Mutations in a minibinder against a Pontibacter populi protein

An aspartate on one strand of the target met the starting binder in several ways at once, through a salt bridge, a hydrogen bond and side-chain packing. The target was a transporter associated domain-containing protein from Pontibacter populi, or possibly one domain of it, and the binder was a four-helix protein of 86 residues. All structures and changes in binding were computed, and none was checked by experiment.

Target sequence: DEVDEPELVRRDDGSFLVSGSIEVRELNRELRQELIGRDPDNYATLAGFISYTFGKLPATGEKFTHNGYEMEIVDMDGLRIDKVLLKQISQ

Starting binder: SREERRNALVDEVLALVRELYRAMRAAANPERFRNNPDIREVKSEIMKVLMAAAQPDTTEAELDELEAKRAGLKVQLEEAVARAQQ

Here is the predicted structure of the unmutated complex.
């Protein structure tokens, strides 16, 4: 039941806890930047982007880097990516 | 400070999530582990606490409640893992 759970939560340190089901366009809008390029023929959600881009089903704890962010898979719901931790990469 | 408490709580709850997934990977049958009703329940509650704790507006009273929930969920997770591995 997702009615009361936000799809994206910004932490005090600037990192985000994000639902894998968040639509890419909404994620970009929340971050006020095009973090993930829109490609609706191949993916519509953050989870879809990760699976499409990295070519295999990820495991929890795996980390990916994209456009200056590290994306850690925090939780899986079956075969679906449920929660992702987004952190800006320090220089 | 409240920010330090909040950040520490989020890290502690993330540690519970990672503990859950370590147990799942170590299980003789990870699919059966994942589908165990006690595991599904504790995972769902851990995720709710994680998202609530991460909110930057969380008050001290809310942090007290969430910290207590996290402590209870650690025990619940350990019990659920033990049952799921039988």
């Amino acid at each position: 039941d997702e009615v009361d759970e936000p799809e994206l939560v910004r932490r005090d340190d600037g990192s985000f806890l994000v639902s894998g089901s968040i639509e890419v366009r909404e994620l970009n809008r929340e971050l006020r930047q095009e973090l993930i390029g829109r490609d609706p023929d191949n993916y519509a959600t953050l989870a879809g982007f990760i699976s499409y881009t990295f070519g295999k089903l990820p495991a929890t704890g795996e980390k990916f880097t994209h456009n200056g962010y590290e994306m850690e898979i925090v939780d899986m719901d079956g075969l679906r990516i449920d929660k992702v931790l987004l952190k800006q990469i320090s220089q | 400070s409240r920010e330090e408490r909040r950040n520490a709580l989020v890290d502690e709850v993330l540690a519970l999530v990672r503990e859950l997934y370590r147990a799942m990977r170590a299980a003789a049958n990870p699919e059966r582990f994942r589908n165990n009703p006690d595991i599904r329940e504790v995972k769902s509650e851990i995720m709710k606490v994680l998202m609530a704790a991460a909110q930057p507006d969380t008050t001290e009273a809310e942090l007290d409640e969430l910290e207590a929930k996290r402590a209870g969920l650690k025990v619940q997770l350990e019990e659920a893992v033990a049952r799921a591995q039988q």

On binder helix 1, Arg6, Asp11 and Arg18 formed salt bridges with target Asp12, Arg11 and Glu72, respectively. The central aspartate, target Asp75, was met by binder Tyr21, Lys43 and Met47, while binder Leu50 and Met51 covered target Leu17. Each design was made from the best one so far, called the parent, and compared with it.

The first design carried Glu3→Pro in helix 1, where the glutamate lay against target Asp12. It was predicted to outperform the parent and took its place. Proline still touched Asp12, and new contacts joined binder Asn7 to target Asp13 and binder Met47 to target Lys83. Removing the repulsion between two carboxylates probably helped, and proline is usually tolerated in the first turn of a helix.

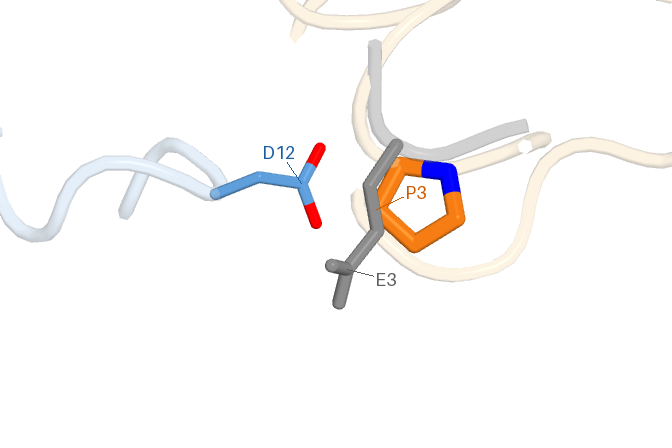
Glu3→Pro beside target Asp12, with the old side chain gray, the new one orange and the target residue blue. Only one of the repeated predictions is pictured each time, with dashes for its possible hydrogen bonds; the text counts only contacts that most of the models share.

Pro3→Arg was then paired with Met47→Phe, replacing the proline at target Asp12 and the helix 3 methionine at target Asp75 and Lys83. In the prediction, the pair seemed to hurt binding badly. No reliable complex emerged. A rigid ring may have crowded the charged surface, but neither mutation was tested alone.

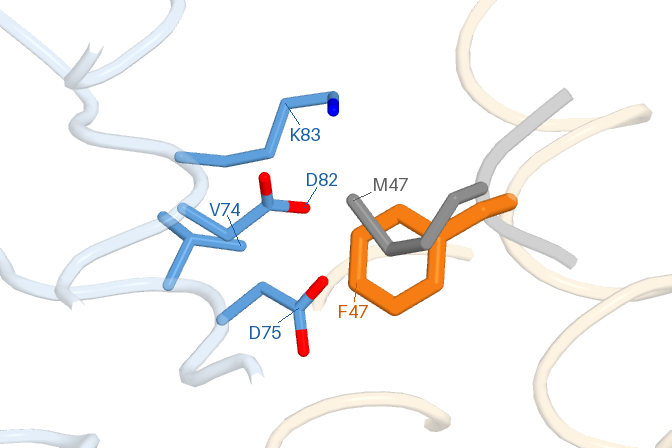
Met47→Phe near target Val74, Asp75, Asp82 and Lys83.

Another design combined Lys48→Asn, Leu50→Lys and Lys69→His. Of the old residues, only Leu50 had a steady partner, target Leu17. Predicted binding fell steeply, and the binder could not be placed with confidence. A charge beside the nonpolar Leu17 was the likeliest cause, although the other mutations could have contributed.

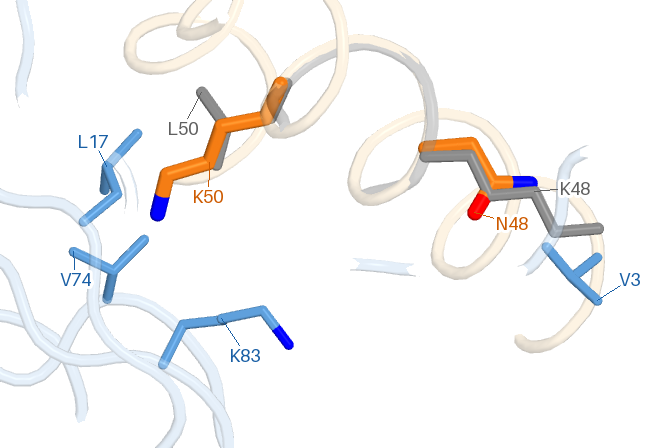
Lys48→Asn and Leu50→Lys, overlaid on the parent's pose, with target Val3, Leu17, Val74 and Lys83.

Arg18→Gln, Tyr21→Asn and Ala54→Ile came together. Arg18 had paired with target Glu72, and Ala54 had touched target Val9. Tyr21 had rested on target Thr60 and Asp75, hydrogen bonding to Asp75 and the backbone of Met76. This binder was predicted to fall far short of the parent, and its position was uncertain. The shorter amides probably could not reach the old partners, though no single mutation could be blamed.

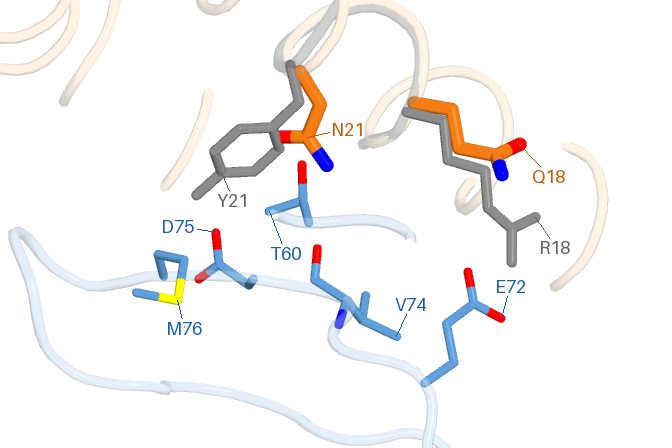
Tyr21→Asn and Arg18→Gln, overlaid on the parent's pose, with target Thr60, Glu72, Val74, Asp75 and Met76.

Arg6→Phe replaced the helix 1 arginine that formed a salt bridge with target Asp12. The mutation appeared to harm modelled binding severely, leaving no dependable arrangement of the two proteins. Phenylalanine offers a carboxylate neither a positive charge nor a hydrogen bond donor, which suggested that this salt bridge was an anchor.

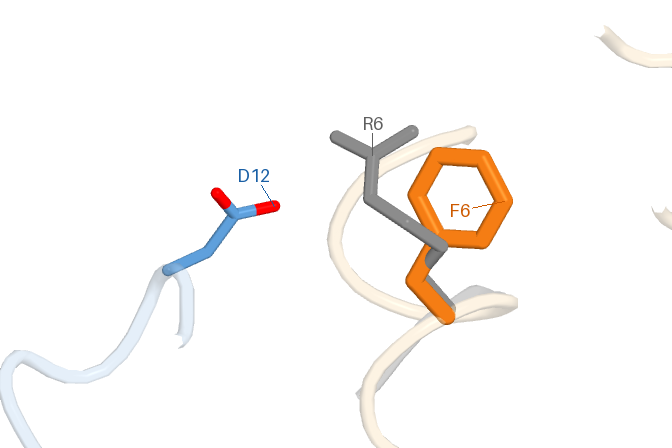
Arg6→Phe beside target Asp12.

Leu50→His changed only the helix 3 leucine lying on target Leu17. Computed binding dropped sharply, and no trustworthy contacts could be assigned. A polar ring was presumably a poor partner for this small hydrophobic patch, in keeping with the earlier design that put lysine here.

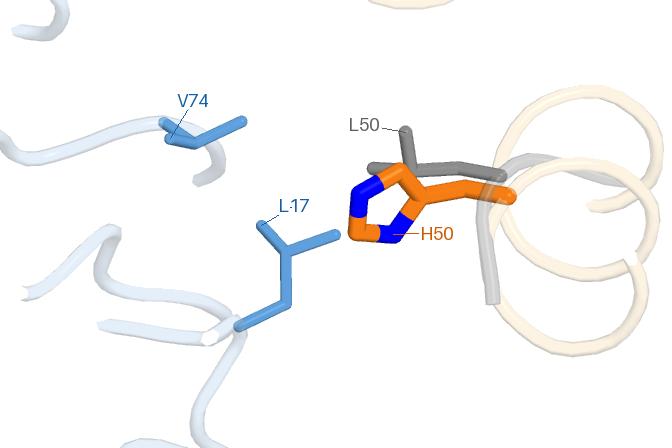
Leu50→His, overlaid on the parent's pose, with target Leu17 and Val74.

Met47→Leu altered the side chain resting on target Asp75 and Lys83. The design was expected to bind better and became the parent. Leucine kept the contact with Asp75 but gave up Lys83, so the contacts alone did not explain the gain. A less flexible side chain may have cost less to fix in place.

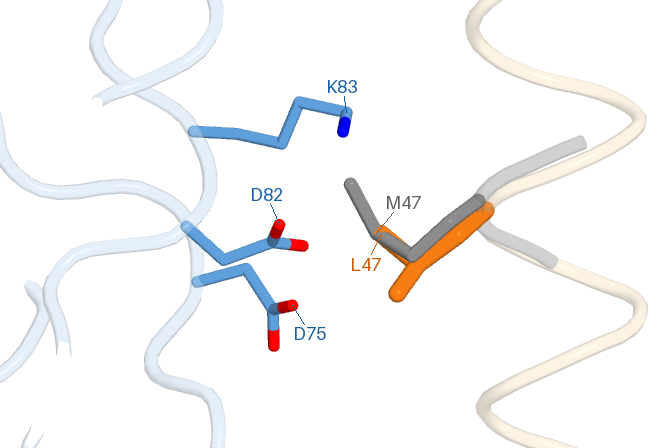
Met47→Leu near target Asp75, Asp82 and Lys83.

Leu50→Ile, Met51→Phe and Gln55→Phe were introduced together. Leu50 had touched target Leu17, Met51 had spanned target Glu5, Val9, Leu17 and Lys83, and the loop residue Gln55 had grazed target Pro6 and Val9. The combination seemed very damaging to predicted binding and gave no credible complex. All the replacements were hydrophobic, so shape probably mattered as well as polarity.

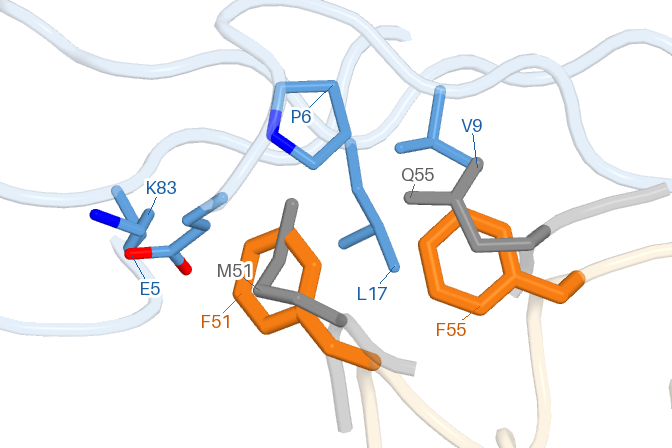
Met51→Phe and Gln55→Phe with target Glu5, Pro6, Val9, Leu17 and Lys83.

Asn29→Asp added a charge at a binder loop position with no lasting target contact. Predicted binding stayed about where it was, and the parent was kept. The aspartate likewise found no partner.

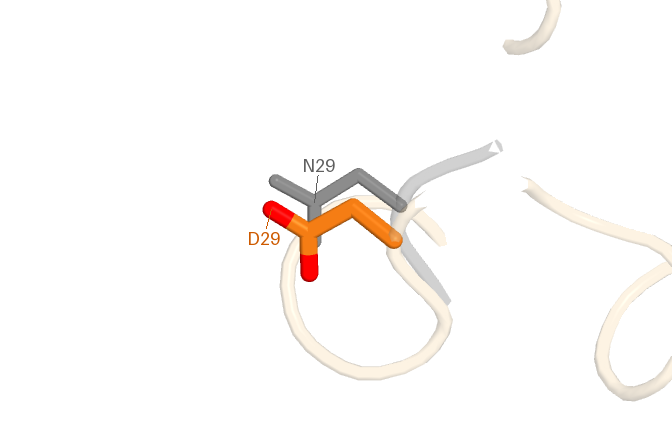
Asn29→Asp, with no target residue near enough to draw.

Met51→Lys replaced the methionine lying among target Glu5, Val9, Leu17 and Lys83. This binder was predicted to underperform the parent by a wide margin, and its placement was unreliable. Although Glu5 offered an opposite charge, lysine was probably ill suited to the nonpolar Val9 and Leu17 and the positive Lys83.

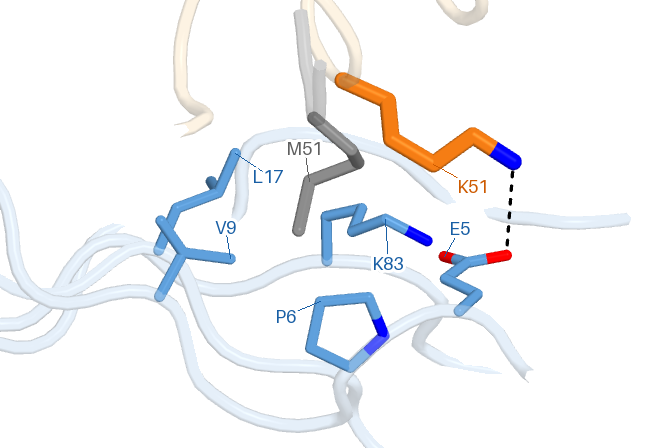
Met51→Lys among target Glu5, Pro6, Val9, Leu17 and Lys83.

Arg2→Glu and Gln85→Asn lay near opposite ends of the binder chain, where neither old residue engaged the target. Together they seemed to help predicted binding, and both were carried forward. Neither new residue made a steady contact, so the interface offered no explanation.

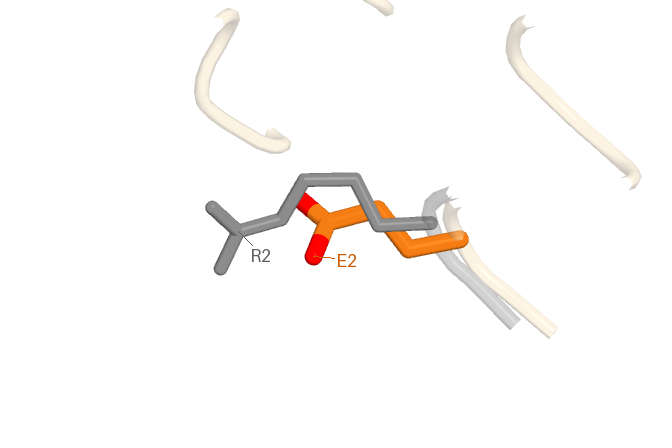
Arg2→Glu, with no target residue within drawing distance.

Gln55→Lys changed the loop residue that, in this parent, rested on target Val9. Computed binding held roughly level, and the mutation was not retained. Lysine leaned on target Pro6 instead, apparently exchanging one peripheral contact for another.

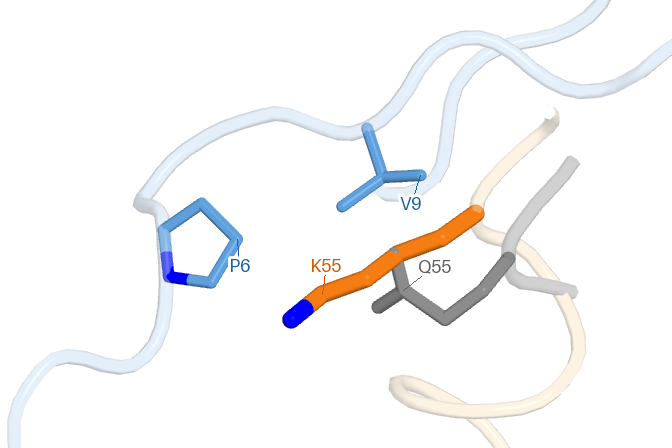
Gln55→Lys near target Pro6 and Val9.

Asn7→Phe was combined with Gln55→Leu. Asn7, in helix 1, had hydrogen bonded to target Arg11 and touched target Asp13, while Gln55 had met target Val9. The design was modelled as binding far less well than the parent, with no settled pose. Since position 55 had tolerated lysine, loss of the Asn7 hydrogen bond was the stronger suspect, but it was not isolated.

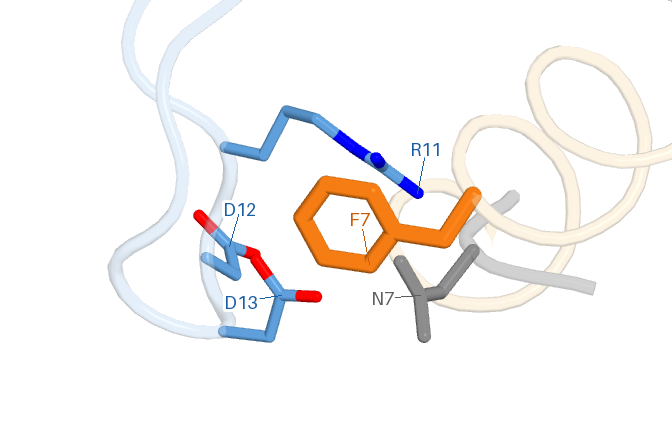
Asn7→Phe near target Arg11, Asp12 and Asp13.

Arg6→His again replaced the arginine paired with target Asp12. It seemed to weaken predicted binding greatly. Histidine held no steady contact, and neighbouring binder Asn7 lost its hold on target Arg11 and Asp13. Like phenylalanine, the shorter and mostly neutral histidine probably lacked the reach and charge to secure this end of the helix.

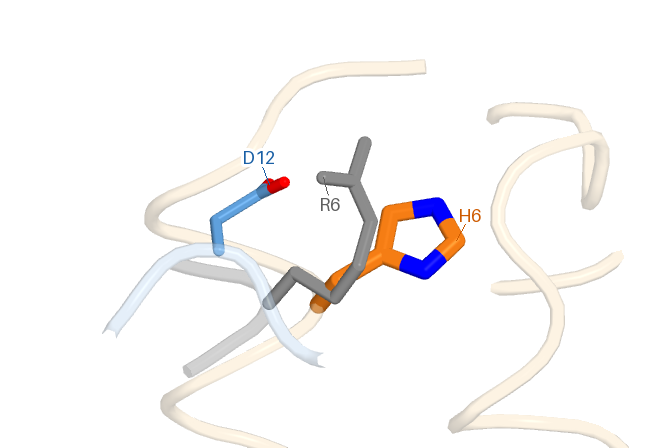
Arg6→His beside target Asp12.

Glu78→Asp shortened a helix 4 side chain that lay clear of the target. Expected binding was essentially unchanged, and the parent stood. The aspartate preserved the charge and also stayed outside the interface.

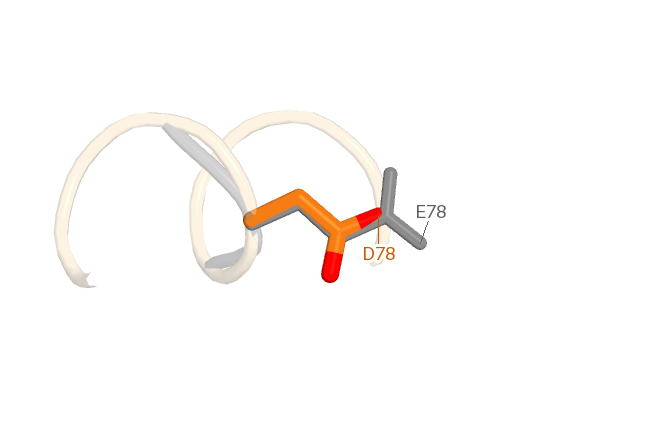
Glu78→Asp, with the parent overlaid on the new pose and no target residue close enough to draw.

Val17→Ile in helix 1 came with Leu66→Tyr and Gly72→Glu in helix 4. Only Val17 had a target partner, Val74. This binder was predicted to surpass the parent, and all three mutations were kept. Isoleucine only brushed Val74 and the other two formed no regular contact, so the gain could be neither explained by contacts nor assigned to one mutation.

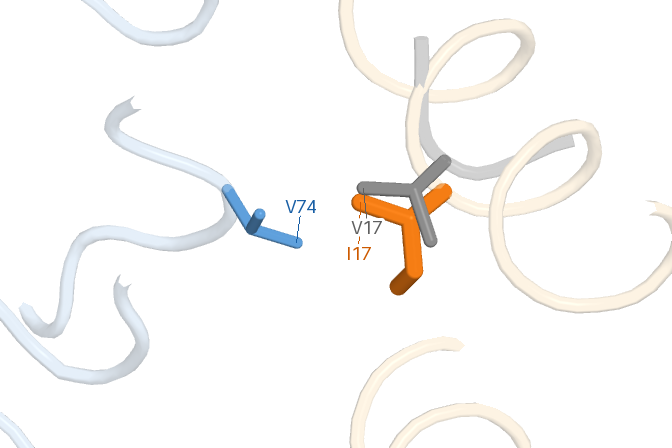
Val17→Ile beside target Val74.

Gln55→Lys recurred in the new parent, where the glutamine just skimmed target Pro6 and Val9. It seemed neutral for predicted binding and was not kept. Lysine again settled against Pro6, a contact that apparently added little.

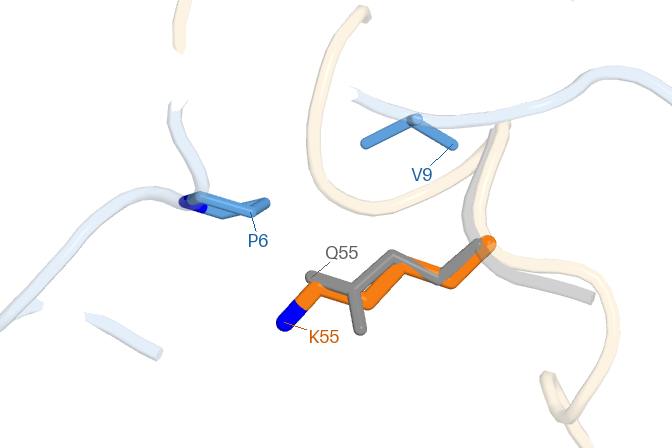
Gln55→Lys with target Pro6 and Val9.

Lys48→Met replaced a helix 3 lysine that by now formed a salt bridge with target Asp1. Modelled binding stayed put, as did the parent. Methionine had no stable partner, while binder Met51 gained a contact with target Val9. That may have compensated, or a bridge to the end of the target chain may have been worth little.

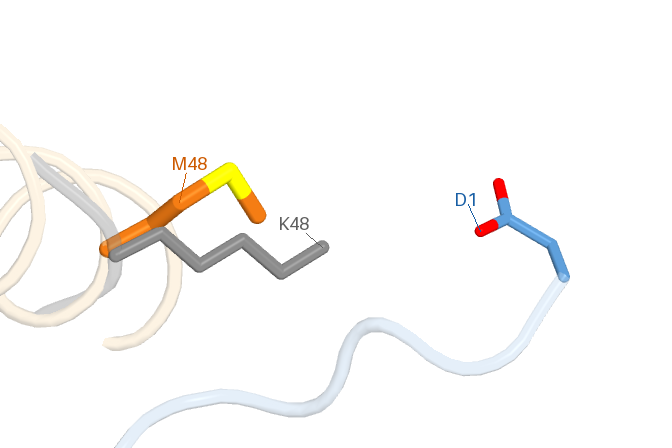
Lys48→Met near target Asp1.

The best design overall therefore carried Arg2→Glu, Glu3→Pro, Val17→Ile, Met47→Leu, Leu66→Tyr, Gly72→Glu and Gln85→Asn. It was predicted to bind far better than the starting binder, with a confidently modelled interface.

Final binder: SEPERRNALVDEVLALIRELYRAMRAAANPERFRNNPDIREVKSEILKVLMAAAQPDTTEAELDEYEAKRAELKVQLEEAVARANQ

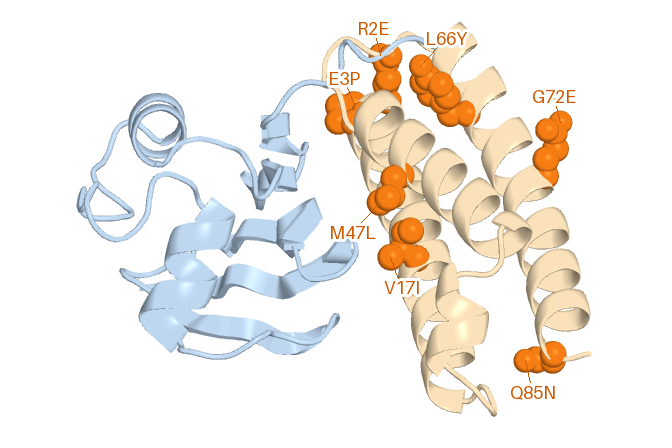
The final complex, with the target pale blue, the binder pale orange and the side chains that differ from the start as orange spheres.

For this target, the predictions favored matched charges and hydrogen bonds along binder helix 1. Target Asp12 was best served by arginine at position 6, rather than a ring, and by proline rather than an acid at position 3. Binder Asn7 at target Arg11, Arg18 at target Glu72, and Tyr21 at target Asp75 and Met76 also appeared worth keeping, although they were changed only in combinations. Binder Asp11 and Lys43 supplied further salt bridges, and Val10 and Leu14 supplied packing, but none of these was varied.

On helix 3, the predictions favored particular nonpolar shapes, with leucine at 47 against target Asp75, and leucine at 50 and methionine at 51 over target Leu17. Every design that put a charged or aromatic side chain at these positions fared much worse, as did the combination containing isoleucine at 50. Binder positions 29, 48, 55 and 78 each accepted a single mutation with little predicted effect.